User: The target is a recombinase family protein from Streptomyces.

Target sequence: MAVYVLVTPGQDPAARLAAAQALASQQGWTVVTVTFDTTGPTDPATRPQLARLLGAVTRGDVQAIVAASRTDISPFDDQYLHVLDQLQARGGGLALACDETSL

Starting minibinder: SIYRFIEDLEKEVRDKYKKYPNVKVDIDVEPDPEYGILPPMAFDFGPGSEVSAEEAIAQISSVFKKIQKYIENN

Modelled complex:
């Protein structure tokens, strides 16, 4: 599992990282990497650490990404679903510490 | 300069984990003149590593605070 969050420049990522790690701990998932991007809610395709993690999923080094909420991926449905599709196509998955219901 | 500060900080953190063969620490320094500069940081560690995800998060928070303090003072 990879713990990943998105913050804006100057935002401390630790609280969001801790929320995602708490889910992984609760589920008994082994975390093999912890990272974040600082781009803010840009197109996920432009995020260097997310791109690196997608590559790790393809290689089988990481089984899934654990984030704090869907806003770590994108607040926009089309971008969010595209990342989910990329993860599924690479044999991976996405887990969110905060439920992605209608928000 | 802030780039030198971040490079020195990256070396400090890498040296702390150098004895753990499965641990990689990377701080990706990319300039952003408008918003300041918390570069992306990654801890890569294998299963059974002596470094926990909780420790990695604590180190990330420590790095963030040091960078913010440097920016405030310069």
């Amino acid at each position: 599992m990879a713990v990943y969050v998105l913050v804006t420049p100057g935002q401390d990522p630790a609280a969001r990282l801790a929320a995602a790690q708490a889910l992984a701990s609760q589920q008994g998932w082994t975390v093999v990497t912890v990272t974040f991007d600082t781009t803010g809610p840009t197109d996920p395709a432009t995020r260097p650490q997310l791109a690196r993690l997608l590559g790790a999923v393809t290689r089988g080094d990481v089984q899934a990404i654990v984030a704090a909420s869907r806003t770590d991926i994108s607040p926009f449905d089309d971008q969010y679903l595209h990342v989910l599709d990329q993860l599924q196509a690479r044999g991976g998955g996405l887990a969110l510490a905060c439920d992605e219901t209608s928000l | 300069s802030i780039y030198r500060f971040i490079e020195d900080l990256e070396k400090e953190v890498r040296d702390k984990y150098k004895k753990y063969p499965n641990v990689k620490v990377d701080i990706d320094v990319e300039p952003d003149p408008e918003y300041g500069i918390l570069p992306p940081m990654a801890f890569d560690f294998g299963p059974g590593s002596e470094v926990s995800a909780e420790e990695a998060i604590a180190q990330i928070s420590s790095v963030f605070k040091k960078i913010q303090k440097y920016i405030e003072n310069n």

Reply: All structures and binding effects here are computational predictions, with no experimental measurements behind them.

User: What happens with M41Y, A53W and I60F together?

Reply: Binder Met41 contacts target Thr35 and Phe36, Ala53 sits against target Gln21 and Val31, and Ile60 meets target Leu17 and Phe36. The variant is far inferior by the score and is dropped. It has no reliable bound model. The three bulkier side chains may crowd the interface, but none can be singled out.

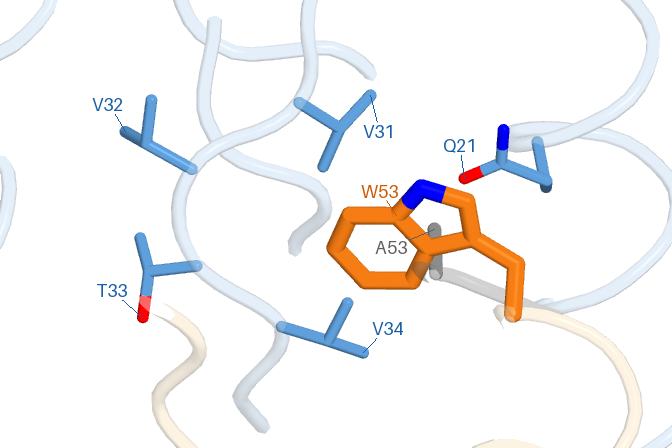
A53W near target Gln21 and Val31, with the old side chain gray, the new one orange and target residues blue. Here and below, any dashes link polar atoms that lie close in one sampled model; a bond that most other predictions lack is treated as absent in the text.

User: What about A42L alone?

Reply: Ala42, on the binder's second strand, grazes target Val34, Thr35, Gln49 and Arg52. Predicted binding is essentially unchanged, so the starting design remains the baseline. Leucine rests against target Arg52 while binder Asp44 loses its salt bridge to that arginine, possibly an even trade.

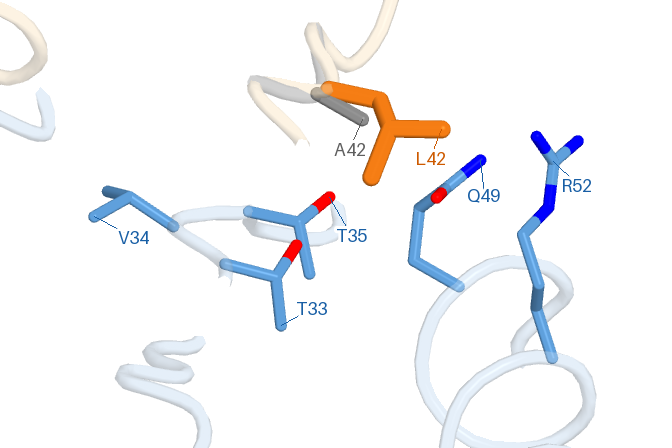
A42L with target Val34, Thr35, Gln49 and Arg52.

User: And F43M, next along that strand?

Reply: Binder Phe43 makes backbone hydrogen bonds with target Thr33 and Val34. The change is predicted to boost binding and enters the baseline. Methionine keeps those bonds. Binder Met41 gains backbone pairing with target Phe36, Pro40 meets target Asp37, and Asp28 bonds to target Gln49, although Ile60 leaves target Leu17. A flexible side chain may let the two strands align more fully.

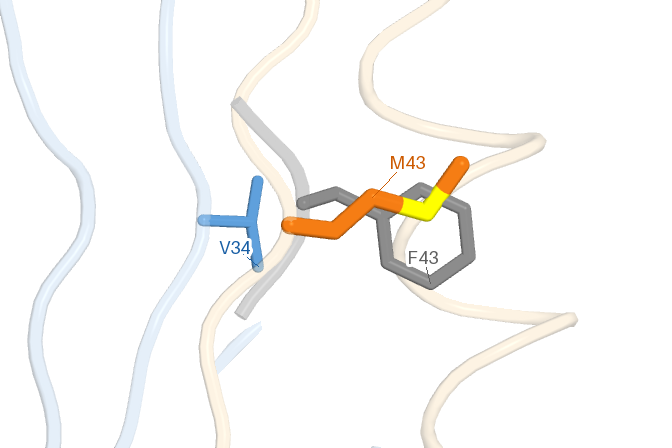
F43M beside target Val34.

User: How do A42I, M43E and S61A fare?

Reply: Binder Ala42 has only light contacts, Met43 bonds to the target strand, and Ser61, on the second helix, hydrogen-bonds to target Asp12. By the score, this variant is inferior to the baseline. The binder shifts: Ile42 takes over the pairing with target Val34, Glu43 hardly engages, and Ala61 lies against target Ala14. The altered strand alignment may be the cost, though the changes cannot be separated.

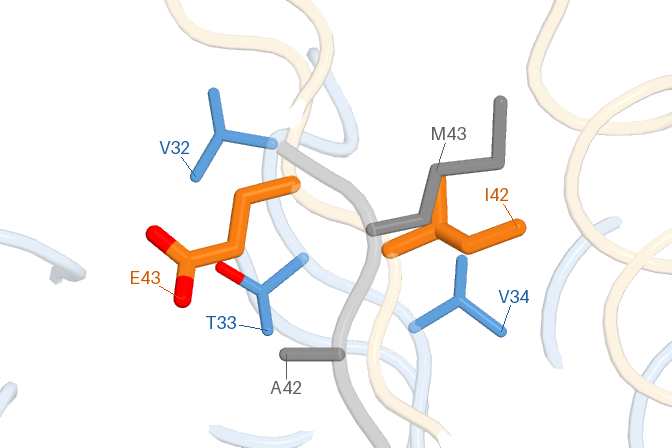
A42I and M43E by target Val32, Thr33 and Val34, with the old binder overlaid on the new pose.

User: What does E30R do?

Reply: Glu30, on the binder's first strand, leans on target Pro48. The variant is level by the score and is not kept. Arginine only brushes that proline, and contacts elsewhere are both gained and lost, suggesting that charge here matters little.

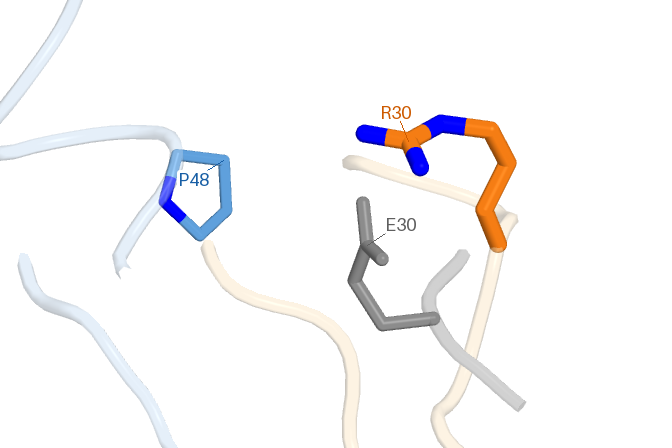
E30R next to target Pro48.

User: Suppose the changes are A42P, G46F and P47N.

Reply: Binder Ala42 skims the target strand, while in the following loop Gly46 pairs with the backbone of target Val32 and Pro47 rests on that valine. The combination is predicted to diminish binding. Pro42 contacts target Gln49, but both loop positions loosen, and binder Met41 loses its pairing with target Phe36. Proline lacks a backbone NH and glycine allows unusual turns, so either substitution could disturb this edge.

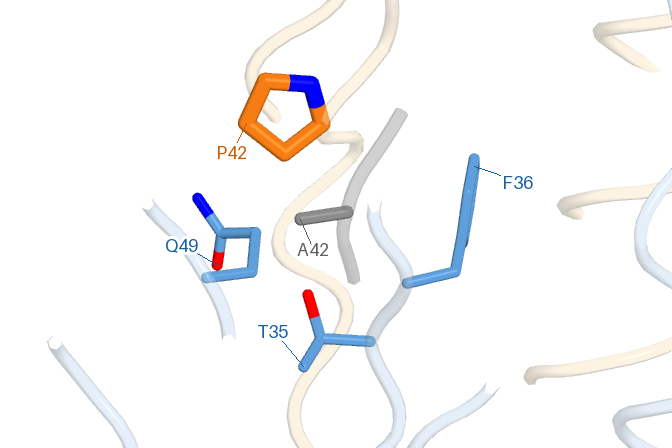
A42P near target Thr35, Phe36 and Gln49, with the old binder superimposed on the new pose.

User: How about I57Y in the binder's second helix?

Reply: Ile57 nestles among target Ala14, Leu17, Gln21 and Val34. Tyrosine is inferior by the score. It hydrogen-bonds to the backbone of target Ala14 and reaches target Phe36, but gives up Gln21 and Val34, and binder Met41 loses its packing against Phe36. The ring probably fits this patch less well, despite the added bond.

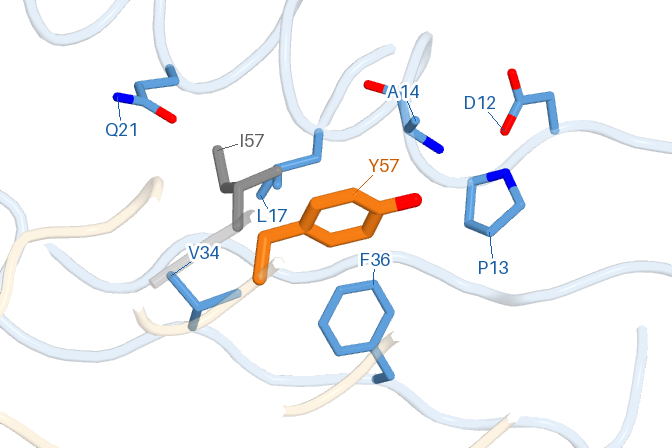
I57Y among target Ala14, Leu17, Gln21, Val34 and Phe36.

User: What follows from A42Y, I57W and F64K?

Reply: Binder Ala42 touches lightly, Ile57 occupies the patch just described, and Phe64 covers the target stretch from Gly10 to Pro13. These changes are predicted to diminish binding greatly. No dependable placement emerges, so contacts cannot explain the result, although two large new rings might be hard to accommodate.

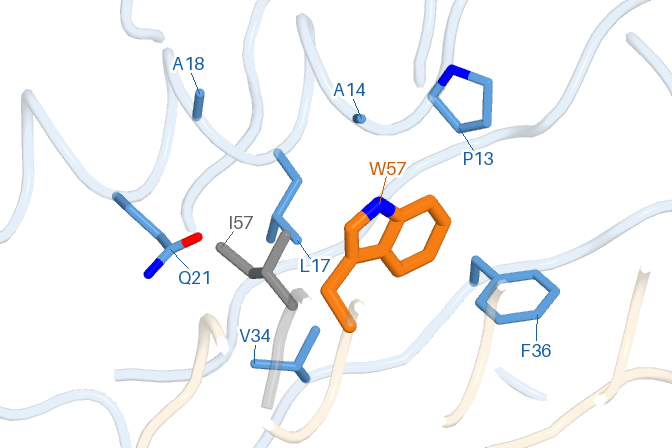
I57W with target Ala14, Leu17, Gln21 and Phe36.

User: And D44S, G46Y and A56K?

Reply: Binder Asp44 bonds to target Thr33 and forms a salt bridge with Arg52, Gly46 pairs with target Val32, and Ala56 meets target Val34. The score rates this variant inferior. Ser44 keeps only the Thr33 bond, Tyr46 loses the pairing, and Lys56 bonds to the backbone of target Val31. Binder Met43 and Phe45 also lose contacts, suggesting that this end of the strand frays.

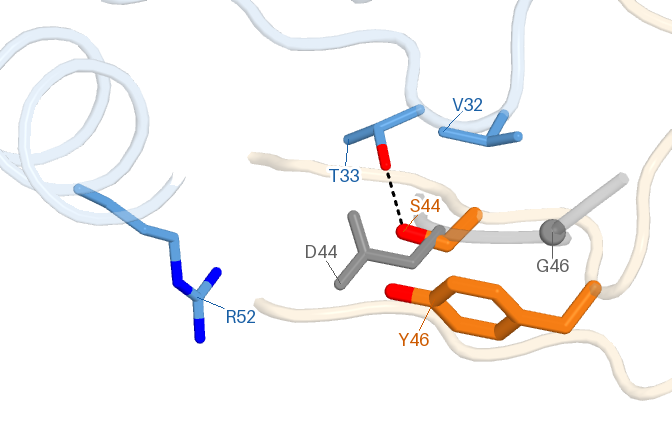
D44S and G46Y near target Val32, Thr33 and Arg52.

User: What is the effect of E30Y?

Reply: Binder Glu30 still lies against target Pro48. Predicted binding stays about the same, and the baseline stands. Tyrosine finds no lasting target contact, so the Pro48 contact from this position seems dispensable.

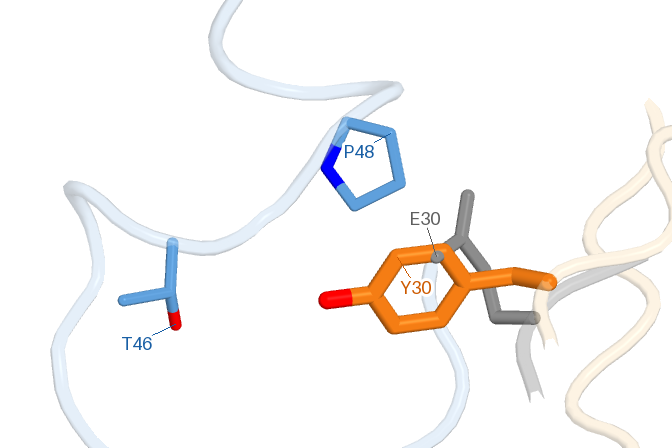
E30Y with target Thr46 and Pro48.

User: What about F64N?

Reply: Binder Phe64 spans target Gly10, Gln11, Asp12 and Pro13. The variant is comparable by the score and is not adopted. Asparagine contacts target Phe36 instead, while binder Lys65 forms a salt bridge with target Asp12 and binder Gln68 meets target Gly10. These may compensate for the missing ring.

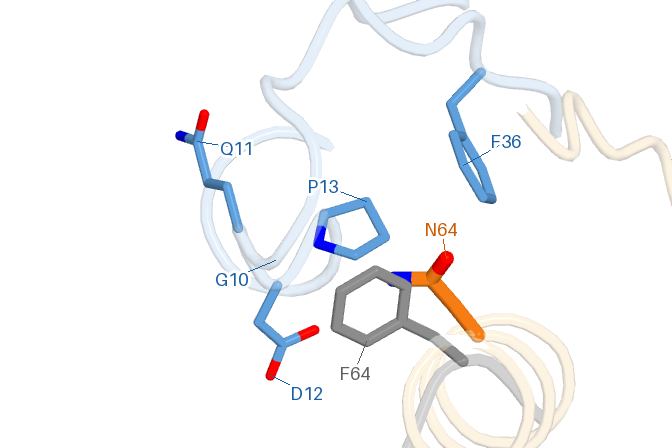
F64N by target Gly10 through Pro13 and Phe36.

User: How does P40N turn out?

Reply: Pro40, on the binder's second strand, touches target Asp37 and Pro48. The change is predicted to boost binding greatly and joins F43M in the baseline. Asparagine retains both contacts and hydrogen-bonds to target Gln49, which binder Asp28 releases. Binder Pro39 now pairs with the backbone of target Thr38. The amide's reach and the removal of proline's constraint probably both help.

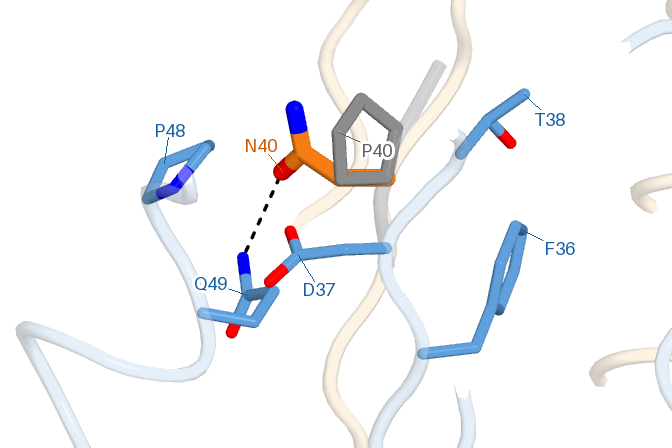
P40N among target Asp37, Thr38, Pro48 and Gln49.

User: From there, what do M41Y, A42V and E54N do?

Reply: Binder Met41 pairs with and rests against target Phe36, Ala42 touches target Thr35, and Glu54 hydrogen-bonds to target Gln21. The result is far inferior by the score. Tyr41 still touches Phe36, but its backbone bond moves to Thr35. Val42 turns to target Gln49 and Arg52, Asn54 scarcely reaches Gln21, and binder Pro39 loses its pairing with target Thr38. Disrupted strand pairing is a plausible cause.

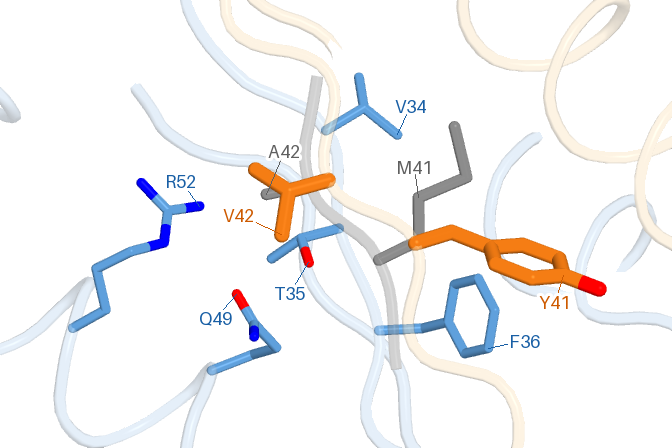
A42V and M41Y with target Thr35, Phe36, Gln49 and Arg52.

User: What does E30R do on this baseline?

Reply: Binder Glu30 now just grazes target Thr46. The change leaves predicted binding about where it is and is not kept. Arginine hydrogen-bonds to the Thr46 backbone, perhaps offset by binder Glu54 losing its bond to target Gln21.

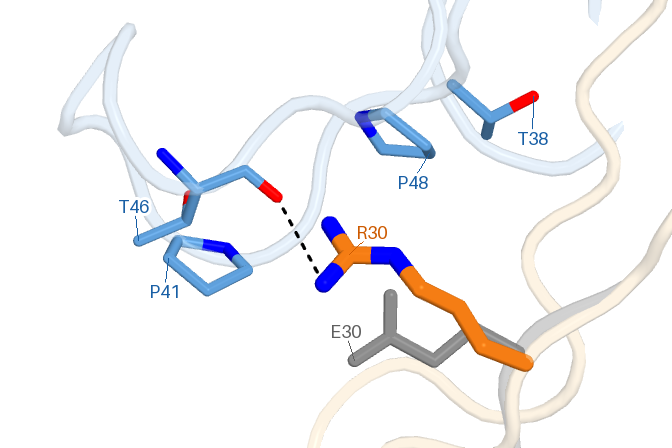
E30R near target Thr46 and Pro48.

User: And E30R combined with P31V and F45L?

Reply: Binder Glu30 lies at the edge of target Thr46, and Pro31 has no consistent partner. Phe45, in the binder's loop, covers target Val31 through Val34 and pairs with Val32. This variant is superior by the score, and all three changes enter the baseline. Arg30 bonds to Thr46, Val31 of the binder stays off the interface, and Leu45 holds only target Val32, which binder Pro47 leaves. Since E30R alone is neutral, the gain probably involves at least one of the other changes, but the contacts do not explain it.

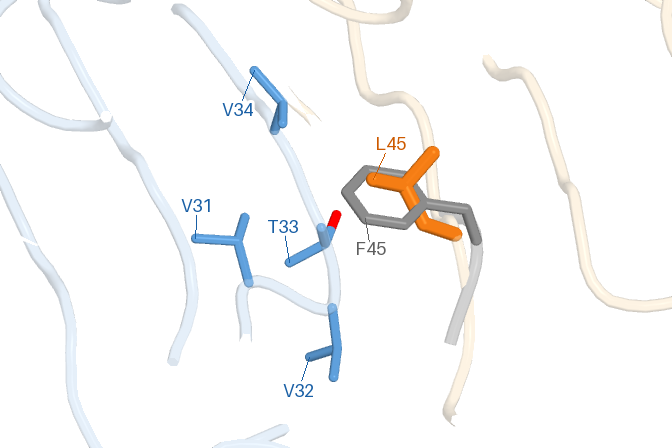
F45L alongside target Val31 through Val34.

User: How do I60V, S61D and F64L compare?

Reply: On the binder's second helix, Ile60 contacts target Leu17, Val34 and Phe36, Ser61 bonds to target Asp12, and Phe64 covers target Gly10 through Pro13. Together the changes are expected to diminish binding. Val60 loses Leu17, Asp61 sits close to the likewise negative Asp12, and Leu64 meets target Val7, Pro13 and Phe36. Charge repulsion and thinner packing may both contribute.

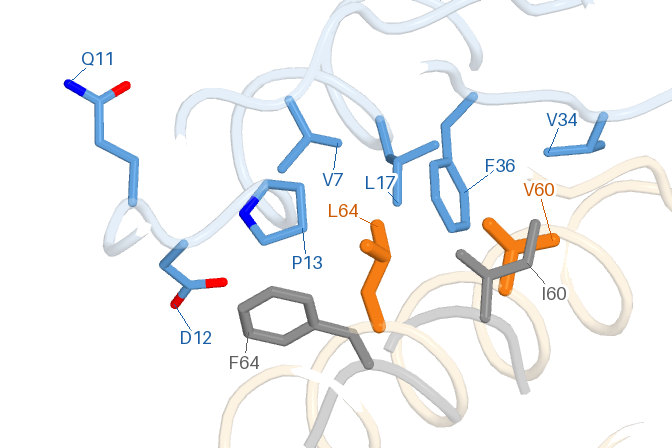
F64L and I60V with target Val7, Pro13, Leu17, Val34 and Phe36.

User: What happens with A56S?

Reply: Binder Ala56 sits against target Val34. The score is roughly unchanged, so alanine stays. Serine keeps the contact, probably because it is nearly as small, and the salt bridge to target Arg52 passes from binder Asp44 to Asp26.

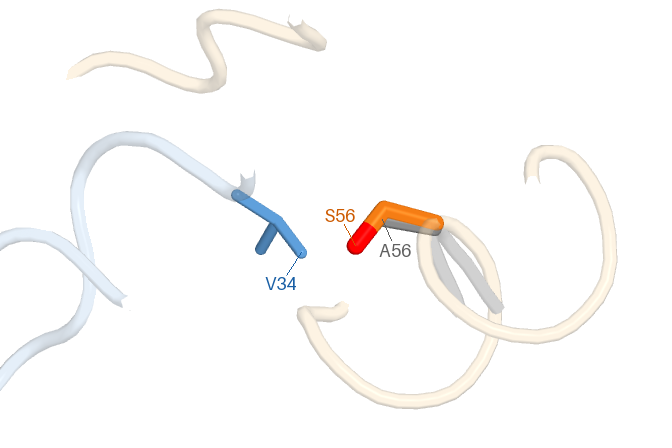
A56S beside target Val34.

User: And N40S?

Reply: Binder Asn40 touches target Asp37 and Pro48 and hydrogen-bonds to Gln49. Serine is predicted to diminish binding. It bonds to Asp37 but no longer reaches the other two. This suggests that asparagine's length and amide matter, beyond simply replacing proline.

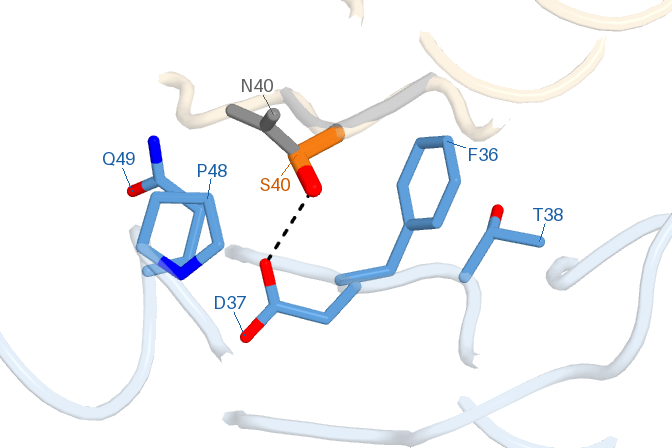
N40S near target Asp37, Pro48 and Gln49.

User: Which design is best overall?

Reply: The design carrying E30R, P31V, P40N, F43M and F45L is far superior to the start by the score, and its interface is modelled with confidence.

Its sequence: SIYRFIEDLEKEVRDKYKKYPNVKVDIDVRVDPEYGILPNMAMDLGPGSEVSAEEAIAQISSVFKKIQKYIENN

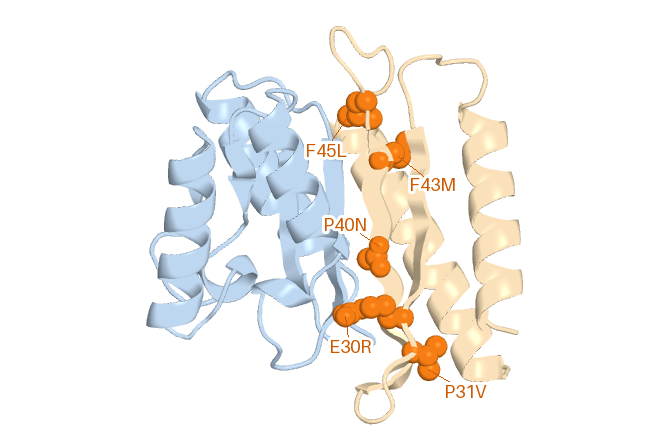
The whole final complex, with the target pale blue, the binder pale orange and side chains that differ from the start as orange spheres.

User: What does this target want from a binder?

Reply: The predictions favor an extended backbone pairing: binder Pro39 with target Thr38, Met41 with target Phe36, Met43 with target Val34, and Leu45 and Gly46 with target Val32. The clearest side-chain preferences are asparagine at binder position 40, reaching target Gln49, and methionine over phenylalanine at 43.

They also favor compact hydrophobic residues on the binder's second helix: Ile57 and Ile60 against the target surface around Leu17, with small residues at 53 and 56 and a neutral Ser61 beside target Asp12. The evidence at 53, 60 and 61 comes only from combined changes. Binder positions 30 and 64 tolerate quite different side chains.

The predictions argue against tyrosine at 57 and serine at 40. Less certainly, they discourage adding several bulky rings at once, replacing binder Gly46, putting proline at 42 or glutamate at 43, and placing an acid beside target Asp12.